# Side chains at the interface of a YoeB minibinder

The starting design is a 65-residue minibinder that sits against endoribonuclease YoeB, from the Terrabacteria group, using two helices and their adjoining loops. All structures and binding outcomes described here come from computation, and none has been measured.

Target sequence: MPYFWSDSAWGDYQYWLSQDKKTLRRVNALLKEISRVGEKPFGKAEILKGTEGLRSVRIDQKNRLVYKVDGDVVRVVSVRGHYSDK

Starting binder sequence: QDYEAEYKRMVKDIVEIGEDGDVELLKEMLDIFTQSTKMPAKEKQKMIKILVKVIKYLLKEAAKQ

The predicted pose of the binder on its target:
Amino acid sequence: MPYFWSDSAWGDYQYWLSQDKKTLRRVNALLKEISRVGEKPFGKAEILKGTEGLRSVRIDQKNRLVYKVDGDVVRVVSVRGHYSDK
Amino acid sequence: QDYEAEYKRMVKDIVEIGEDGDVELLKEMLDIFTQSTKMPAKEKQKMIKILVKVIKYLLKEAAKQ
């Protein structure tokens, strides 16, 4: 299942690549699971109401991965920061 | 716009991971990049080729031991 990245999320990915490989590995693992699960329920993910199907899954205590499955595409919205702080 | 600069920075990071011998992280990145549509096709293929080259080198070195 292909990944379509927002500009923000692509920048977040590059940030982890340059600054924190441990966090990068967590992001990679979550994306792989999301791609495998697709539109099916993903127990690690919280559905964000009022957002037209955005889901959030925890990377660590400070960071969440925000995405949407849109047909056969995973739209990656954010892979850095905490949604509740926004 | 600055895809060339972005490409060069990512190549530097990939080489650093290769110097650390982290084959598994490189394989994870290869999977992500092959499925990603953000980069122009030409730069994406260059990144994939570099990832494959570094992975093959590390696997060859591991096999010598």
């Amino acid at each position: 299942m292909p990944y379509f990245w927002s500009d923000s999320a692509w920048g977040d990915y590059q940030y982890w690549l340059s600054q924190d490989k441990k966090t990068l590995r967590r992001v990679n693992a979550l994306l792989k699971e999301i791609s495998r699960v697709g539109e099916k329920p993903f127990g690690k993910a919280e559905i964000l109401k009022g957002t037209e199907g955005l889901r959030s899954v925890r990377i660590d205590q400070k960071n969440r991965l925000v995405y949407k499955v849109d047909g056969d595409v995973v739209r990656v919205v954010s892979v850095r920061g905490h949604y509740s702080d926004k | 716009q600055d895809y060339e600069a972005e490409y060069k920075r990512m190549v530097k990071d990939i080489v650093e991971i290769g110097e650390d011998g982290d084959v598994e992280l490189l394989k994870e990145m290869l999977d992500i990049f092959t499925q990603s549509t953000k980069m122009p096709a030409k730069e994406k293929q260059k990144m994939i080729k570099i990832l494959v080259k570094v992975i093959k080198y590390l696997l060859k070195e591991a096999a010598k031991q």

On the binder's first helix, Glu6, Met10, Asp13 and Ile17 follow a helical stretch of the target from its Trp10 to its Lys21. Binder Asp22, in the connecting loop, forms a salt bridge with target Arg25. The second helix brings Leu25, Glu28, Met29, Ile32, Phe33 and Gln35 to the interface, and the loop after it, Ser36 to Met39, meets the target's N-terminal strand and its Asp7 and Trp10.

Each variant is made from the working design, meaning the best so far, and compared with it. Residues belong to the binder unless identified as the target's.

## The two helices

The first mutation is Asp13 to Ser, where the aspartate rests against target Leu17 and Ser18. Following this change, the complex is predicted to be far less stable. Serine still touches target Leu17 but no longer reaches target Ser18. Shorter reach and the loss of charge may both contribute.

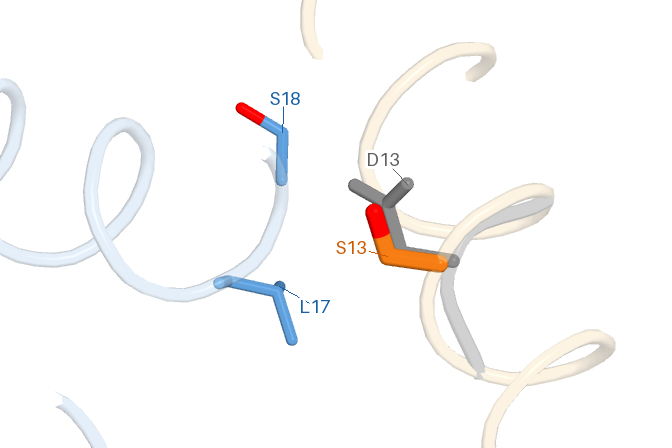
Asp13 to Ser beside target Leu17 and Ser18, with the old side chain in gray, the new one in orange and target residues in blue. The close-ups each come from a single predicted structure, whose polar contacts are dashed; a bond that most other predictions lack is treated as absent in the text.

Asp13 to Glu comes paired with Glu28 to His. Asp13 contacts target Leu17 and Ser18, while Glu28 hydrogen-bonds to target Asn28. Compared with the working design, this binder shows a predicted loss of affinity. Glu13 keeps both neighbors, and His28 hydrogen-bonds to target Tyr3 and the backbone of target Asn28 while touching target Leu31 and Lys32. Asp20 gains salt bridges to target Lys21 and Arg25, but Glu6 and Met10 both lose hold of target Trp10. That loss may outweigh the gains, though neither mutation can be singled out.

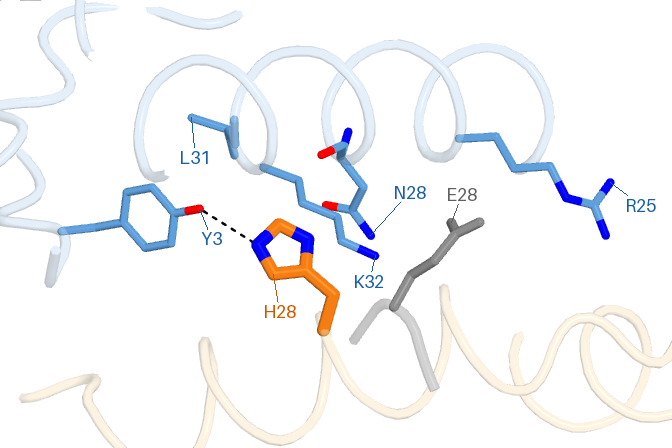
Glu28 to His, with target Tyr3, Arg25, Asn28, Leu31 and Lys32.

Ile17 to Phe enlarges a side chain that lies against target Lys21. The prediction flags this variant as probably looser than the working design. The ring touches target Leu17, Lys21 and Leu24, and Asp20 gains a salt bridge to target Lys21. These added contacts do not explain the decline.

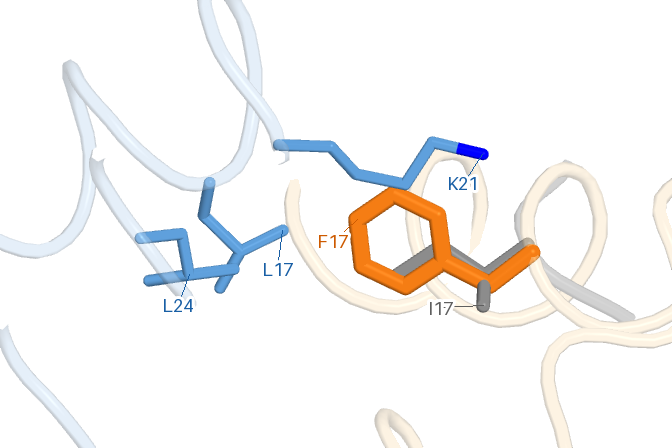
Ile17 to Phe, with target Leu17, Lys21 and Leu24.

Leu25 to Arg replaces a leucine nestled among target Lys21, Leu24 and Arg25. Set against the working design, its computed binding is far worse. The variant cannot be placed reliably on the target, so its contacts are unknown. A positive charge between two basic target residues is a plausible cause.

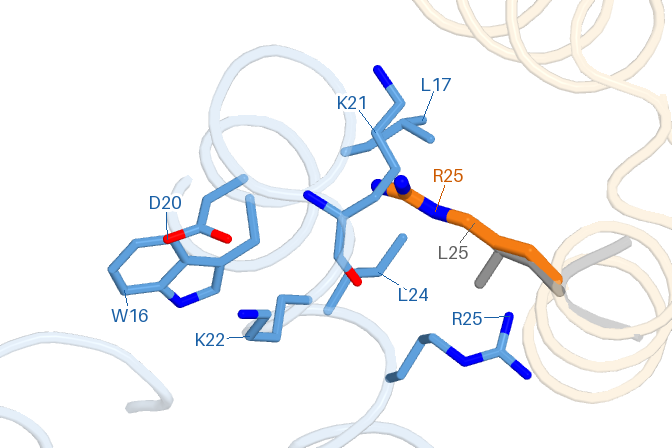
Leu25 to Arg, laid onto the working design's pose, with nearby target residues including Lys21, Leu24 and Arg25.

## Helix ends and adjoining loops

One variant combines Glu6 to Asp with Gln35 to Met. Glu6 hydrogen-bonds to target Trp10 and touches target Gln14, while Gln35 bonds to the backbone of target Met1 and Tyr3. After both mutations, the modelled complex is about equally stable, and neither is kept. Asp6 retains only target Gln14. Met35 lies along target Met1, Pro2 and Tyr3 and preserves the backbone bond to the last of these. The changes may each be neutral, or they may cancel.

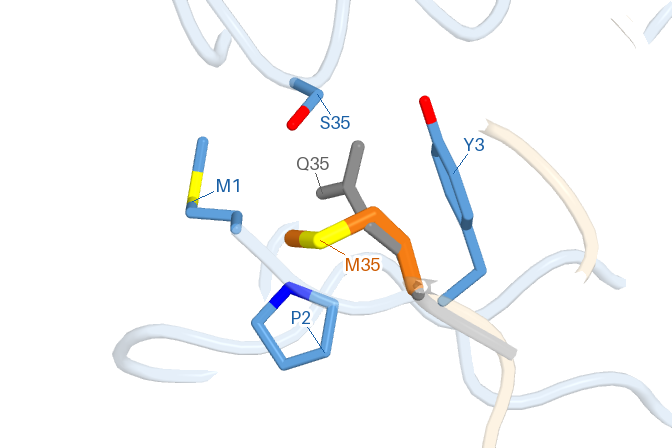
Gln35 to Met, with target Met1, Pro2, Tyr3 and Ser35.

Asp22 to Asn and Glu24 to Phe together remove two acidic side chains. Asp22 pairs with target Arg25, whereas Glu24 has no lasting contact with the target. Relative to the working design, the binder shows a large loss of predicted affinity. No dependable bound arrangement emerges. Losing the salt bridge and the negative charge near a basic patch could be responsible, but the two mutations' shares are unknown.

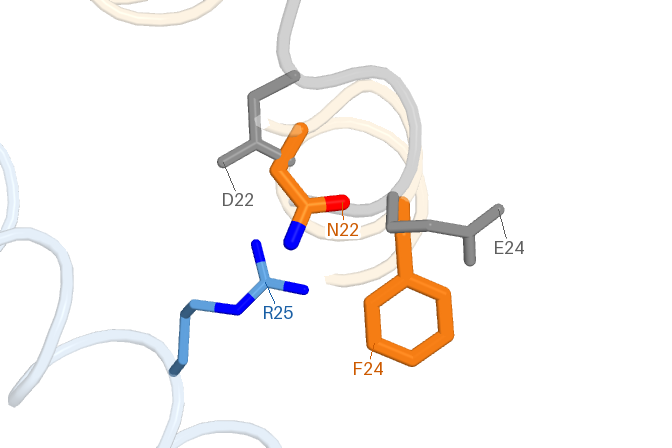
Asp22 to Asn and Glu24 to Phe, laid onto the working design's pose, with target Arg25.

Glu24 to Trp changes that non-contacting glutamate alone. This variant is expected to bind more loosely than the working design. Tryptophan finds no consistent partner either, so direct contacts offer no explanation. The glutamate may help through longer-range attraction to the target's basic residues.

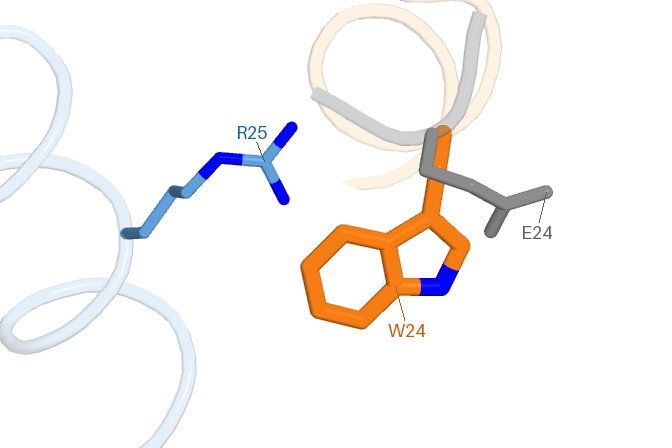
Glu24 to Trp, with target Arg25.

Glu24 to Lys reverses the same charge, and is joined by Glu28 to Met, at the residue that hydrogen-bonds to target Asn28. Measured only in the model against the working design, binding is judged far worse. The binder's position on the target becomes uncertain. Trading two acids for a base and a neutral side chain probably suits the surroundings of target Arg25 poorly.

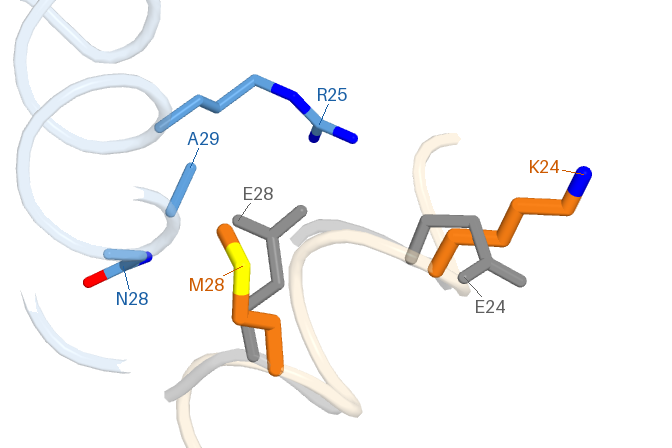
Glu24 to Lys and Glu28 to Met, laid onto the working design's pose, with target Arg25, Asn28 and Ala29.

Lys38 to Gln alters a loop residue that lies against target Trp5, Asp7 and Trp10 and forms a salt bridge with that aspartate. With this mutation, the complex is predicted to be about as stable as before, and lysine stays. Glutamine only grazes target Trp5, which suggests that the lysine's contacts, salt bridge included, bring little net benefit.

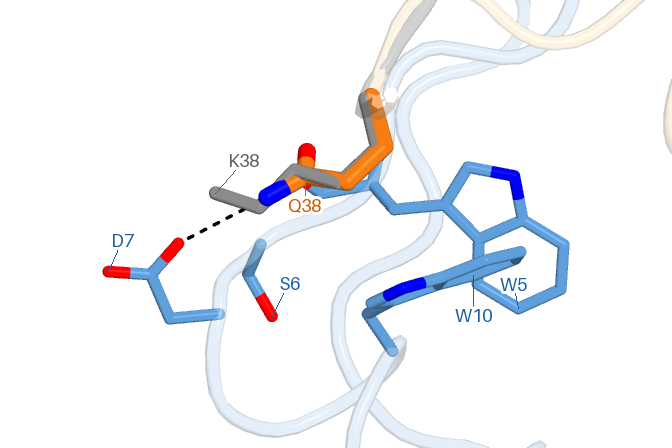
Lys38 to Gln, with target Trp5, Ser6, Asp7 and Trp10.

## Around target Leu17 to Arg25

Leu25 to Tyr puts an aromatic ring where leucine meets target Lys21, Leu24 and Arg25. In comparison to the working design, computed affinity falls. Tyrosine touches the same residues, but target Lys21 loses its contact with Ile17 and forms a salt bridge with Asp22. The larger ring may disturb the packing around that lysine.

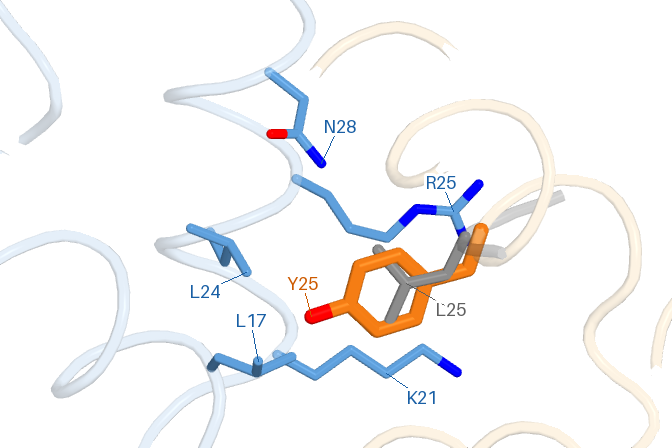
Leu25 to Tyr, with target Leu17, Lys21, Leu24, Arg25 and Asn28.

Asp13 to Asn removes the charge, with little change of shape, from the side chain touching target Leu17 and Ser18. The model marks this variant as probably the looser binder. Both contacts survive, which points to a role for the charge itself, perhaps attraction to target Lys21.

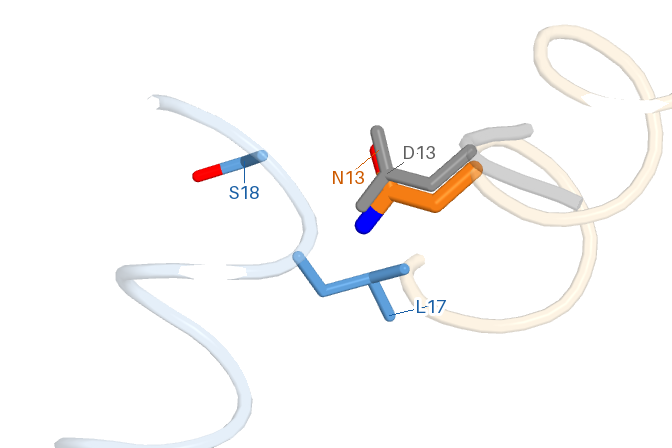
Asp13 to Asn, with target Leu17 and Ser18.

Asp22 to Tyr is combined with Thr37 to Val. Asp22 makes the salt bridge to target Arg25, and Thr37 hydrogen-bonds to the backbone of target Tyr3 through both its side chain and its main chain. Against the working design, predicted binding is far worse. Tyr22 leans on target Lys21, while Val37 keeps the main-chain bond and touches target Pro2 and Phe4. The whole binder shifts, gaining some contacts but separating Glu6 and Met10 from target Trp10. The shift and the lost polar bonds are likely costs, not attributable to one mutation.

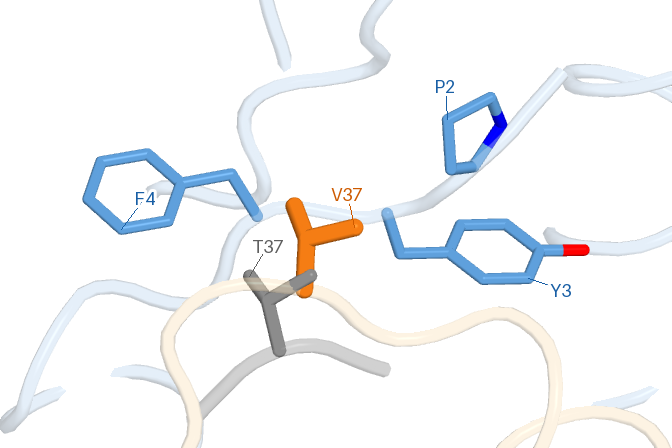
Thr37 to Val, with target Pro2, Tyr3 and Phe4.

Asp13 to Ala trims the neighbor of target Leu17 and Ser18 to a methyl group. The resulting complex is computed to be less stable. Alanine reaches only target Leu17, and Phe33 picks up target Tyr13. Both the length and the charge of aspartate seem useful here, although the contacts do not explain why serine fares worse than alanine.

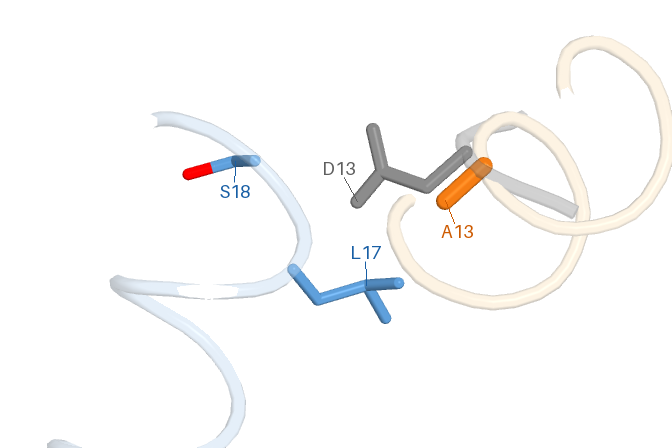
Asp13 to Ala, with target Leu17 and Ser18.

Met10 to Tyr and Leu25 to Lys change both helices at once. Met10 spans target Trp10, Gln14 and Leu17, and Leu25 sits among target Lys21, Leu24 and Arg25. The binder carrying both shows a large predicted loss of affinity relative to the working design. Its placement is too uncertain to assign contacts. The resemblance to the arginine variant suggests charge repulsion at position 25, but Tyr10 may also contribute.

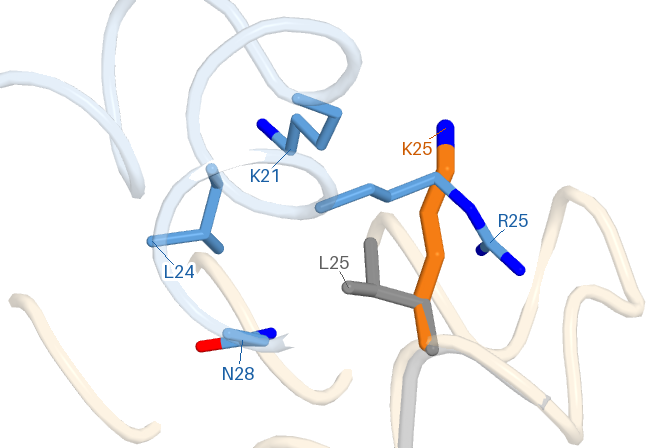
Leu25 to Lys, laid onto the working design's pose, with target Lys21, Leu24, Arg25 and Asn28.

## The target's N-terminal strand and Trp10

Lys38 to Tyr replaces the lysine that contacts target Trp5, Asp7 and Trp10. The prediction flags it as probably tighter than the working design, which is still the starting sequence. Tyrosine rests against target Trp5, and Phe33 gains a contact with target Tyr13. An aromatic ring plausibly covers the tryptophan better than flexible lysine or glutamine does. This variant becomes the working design.

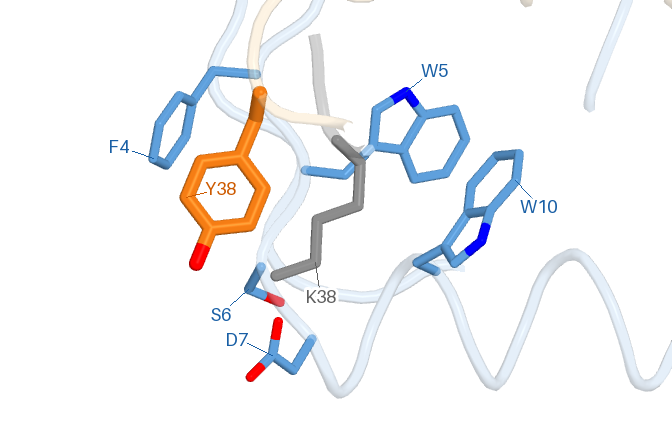
Lys38 to Tyr, with target Phe4, Trp5, Ser6, Asp7 and Trp10.

Glu6 to Met and Thr37 to Asp are made on that background, where Glu6 hydrogen-bonds to target Trp10 and Gln14 and Thr37 shares a backbone hydrogen bond with target Tyr3. Weighed against the working design, the variant's modelled binding is better. Met6 lies against target Trp10 and Gln14, while Asp37 keeps the backbone bond and adds contact with target Phe4. Either patch of packing could account for the gain, and both mutations are carried forward.

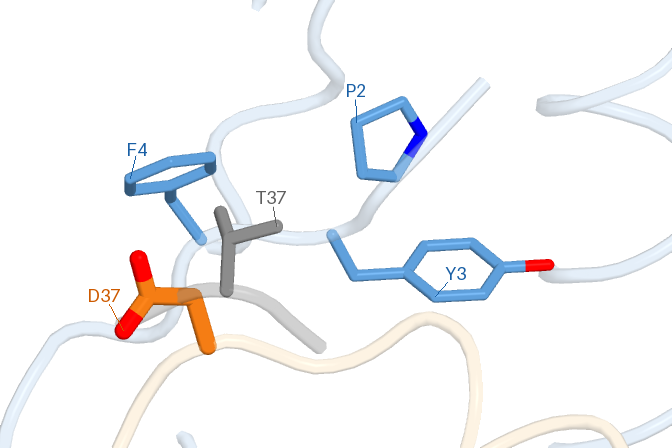
Thr37 to Asp, with target Pro2, Tyr3 and Phe4.

Gln35 to Lys changes a residue that lies against target Tyr3 and bonds to it backbone to backbone. Following the mutation, predicted stability is about the same, and glutamine is retained. Lysine makes the same contacts. As in the earlier methionine variant, the main chain seems to matter more here than which long side chain is present.

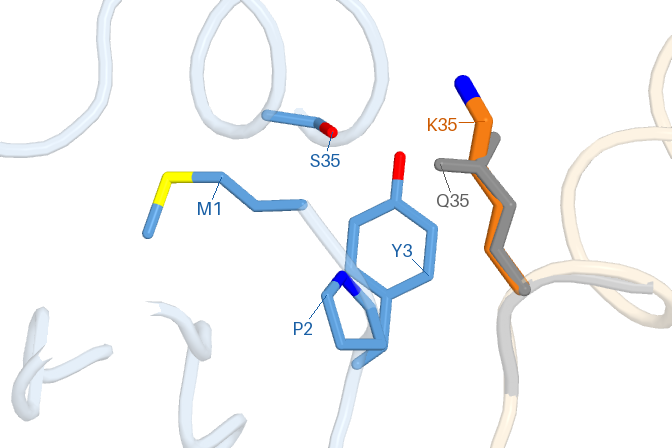
Gln35 to Lys, with target Met1, Pro2, Tyr3 and Ser35.

Met6 to Ser shortens the side chain covering target Trp10 and Gln14. Compared with the working design, this binder is predicted to lose affinity, so methionine stays. Serine hydrogen-bonds to target Gln14 but does not reach the tryptophan. This supports a role for packing at position 6, without showing how much of the earlier gain comes from Met6.

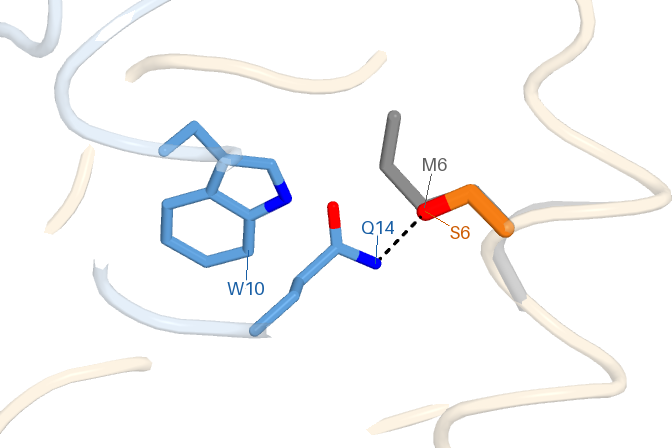
Met6 to Ser, with target Trp10 and Gln14.

## The whole interface

The best design overall carries Glu6 to Met, Thr37 to Asp and Lys38 to Tyr, and is predicted to bind far better than the starting design. In its confidently modelled interface, Tyr38 touches target Trp5, Asp7 and Trp10 and hydrogen-bonds to that aspartate, while Glu28 joins Asp22 in pairing with target Arg25.

Final binder sequence: QDYEAMYKRMVKDIVEIGEDGDVELLKEMLDIFTQSDYMPAKEKQKMIKILVKVIKYLLKEAAKQ

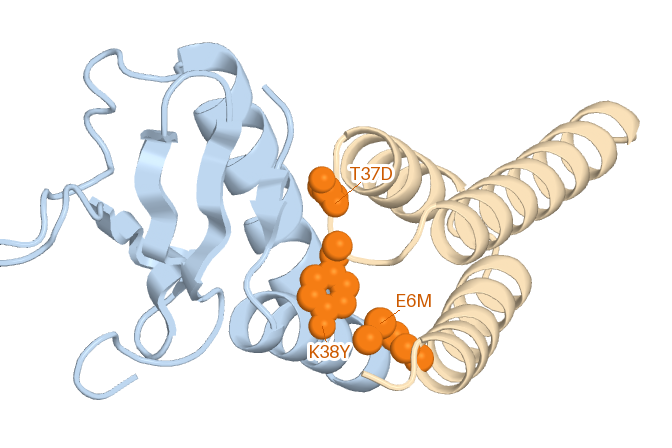
The whole final complex, with the target in pale blue, the binder in pale orange and the side chains that differ from the start as orange spheres.

The predictions favor nonpolar and aromatic side chains over the target's Tyr3, Trp5, Trp10, Tyr13 and Leu17. Variants support methionine at binder position 6 and tyrosine at 38. Met10, Met29, Ile32, Phe33 and Met39 complete that surface in the model, though none is tested alone. Positions 35 and 37 hold target Tyr3 through backbone hydrogen bonds. Position 35 appears to tolerate other long side chains, while Asp37 is supported only together with Met6.

Toward target Lys21 and Arg25, the predictions favor medium-sized aliphatic side chains, Ile17 and Leu25, surrounded by acids: Asp13 and Glu24 and, on the evidence of paired mutations, Asp22 and Glu28. The changes to avoid there are a positive charge at 25, aromatic rings at 17 or 25, and removal of those acids, even Glu24, which has no steady partner on the target.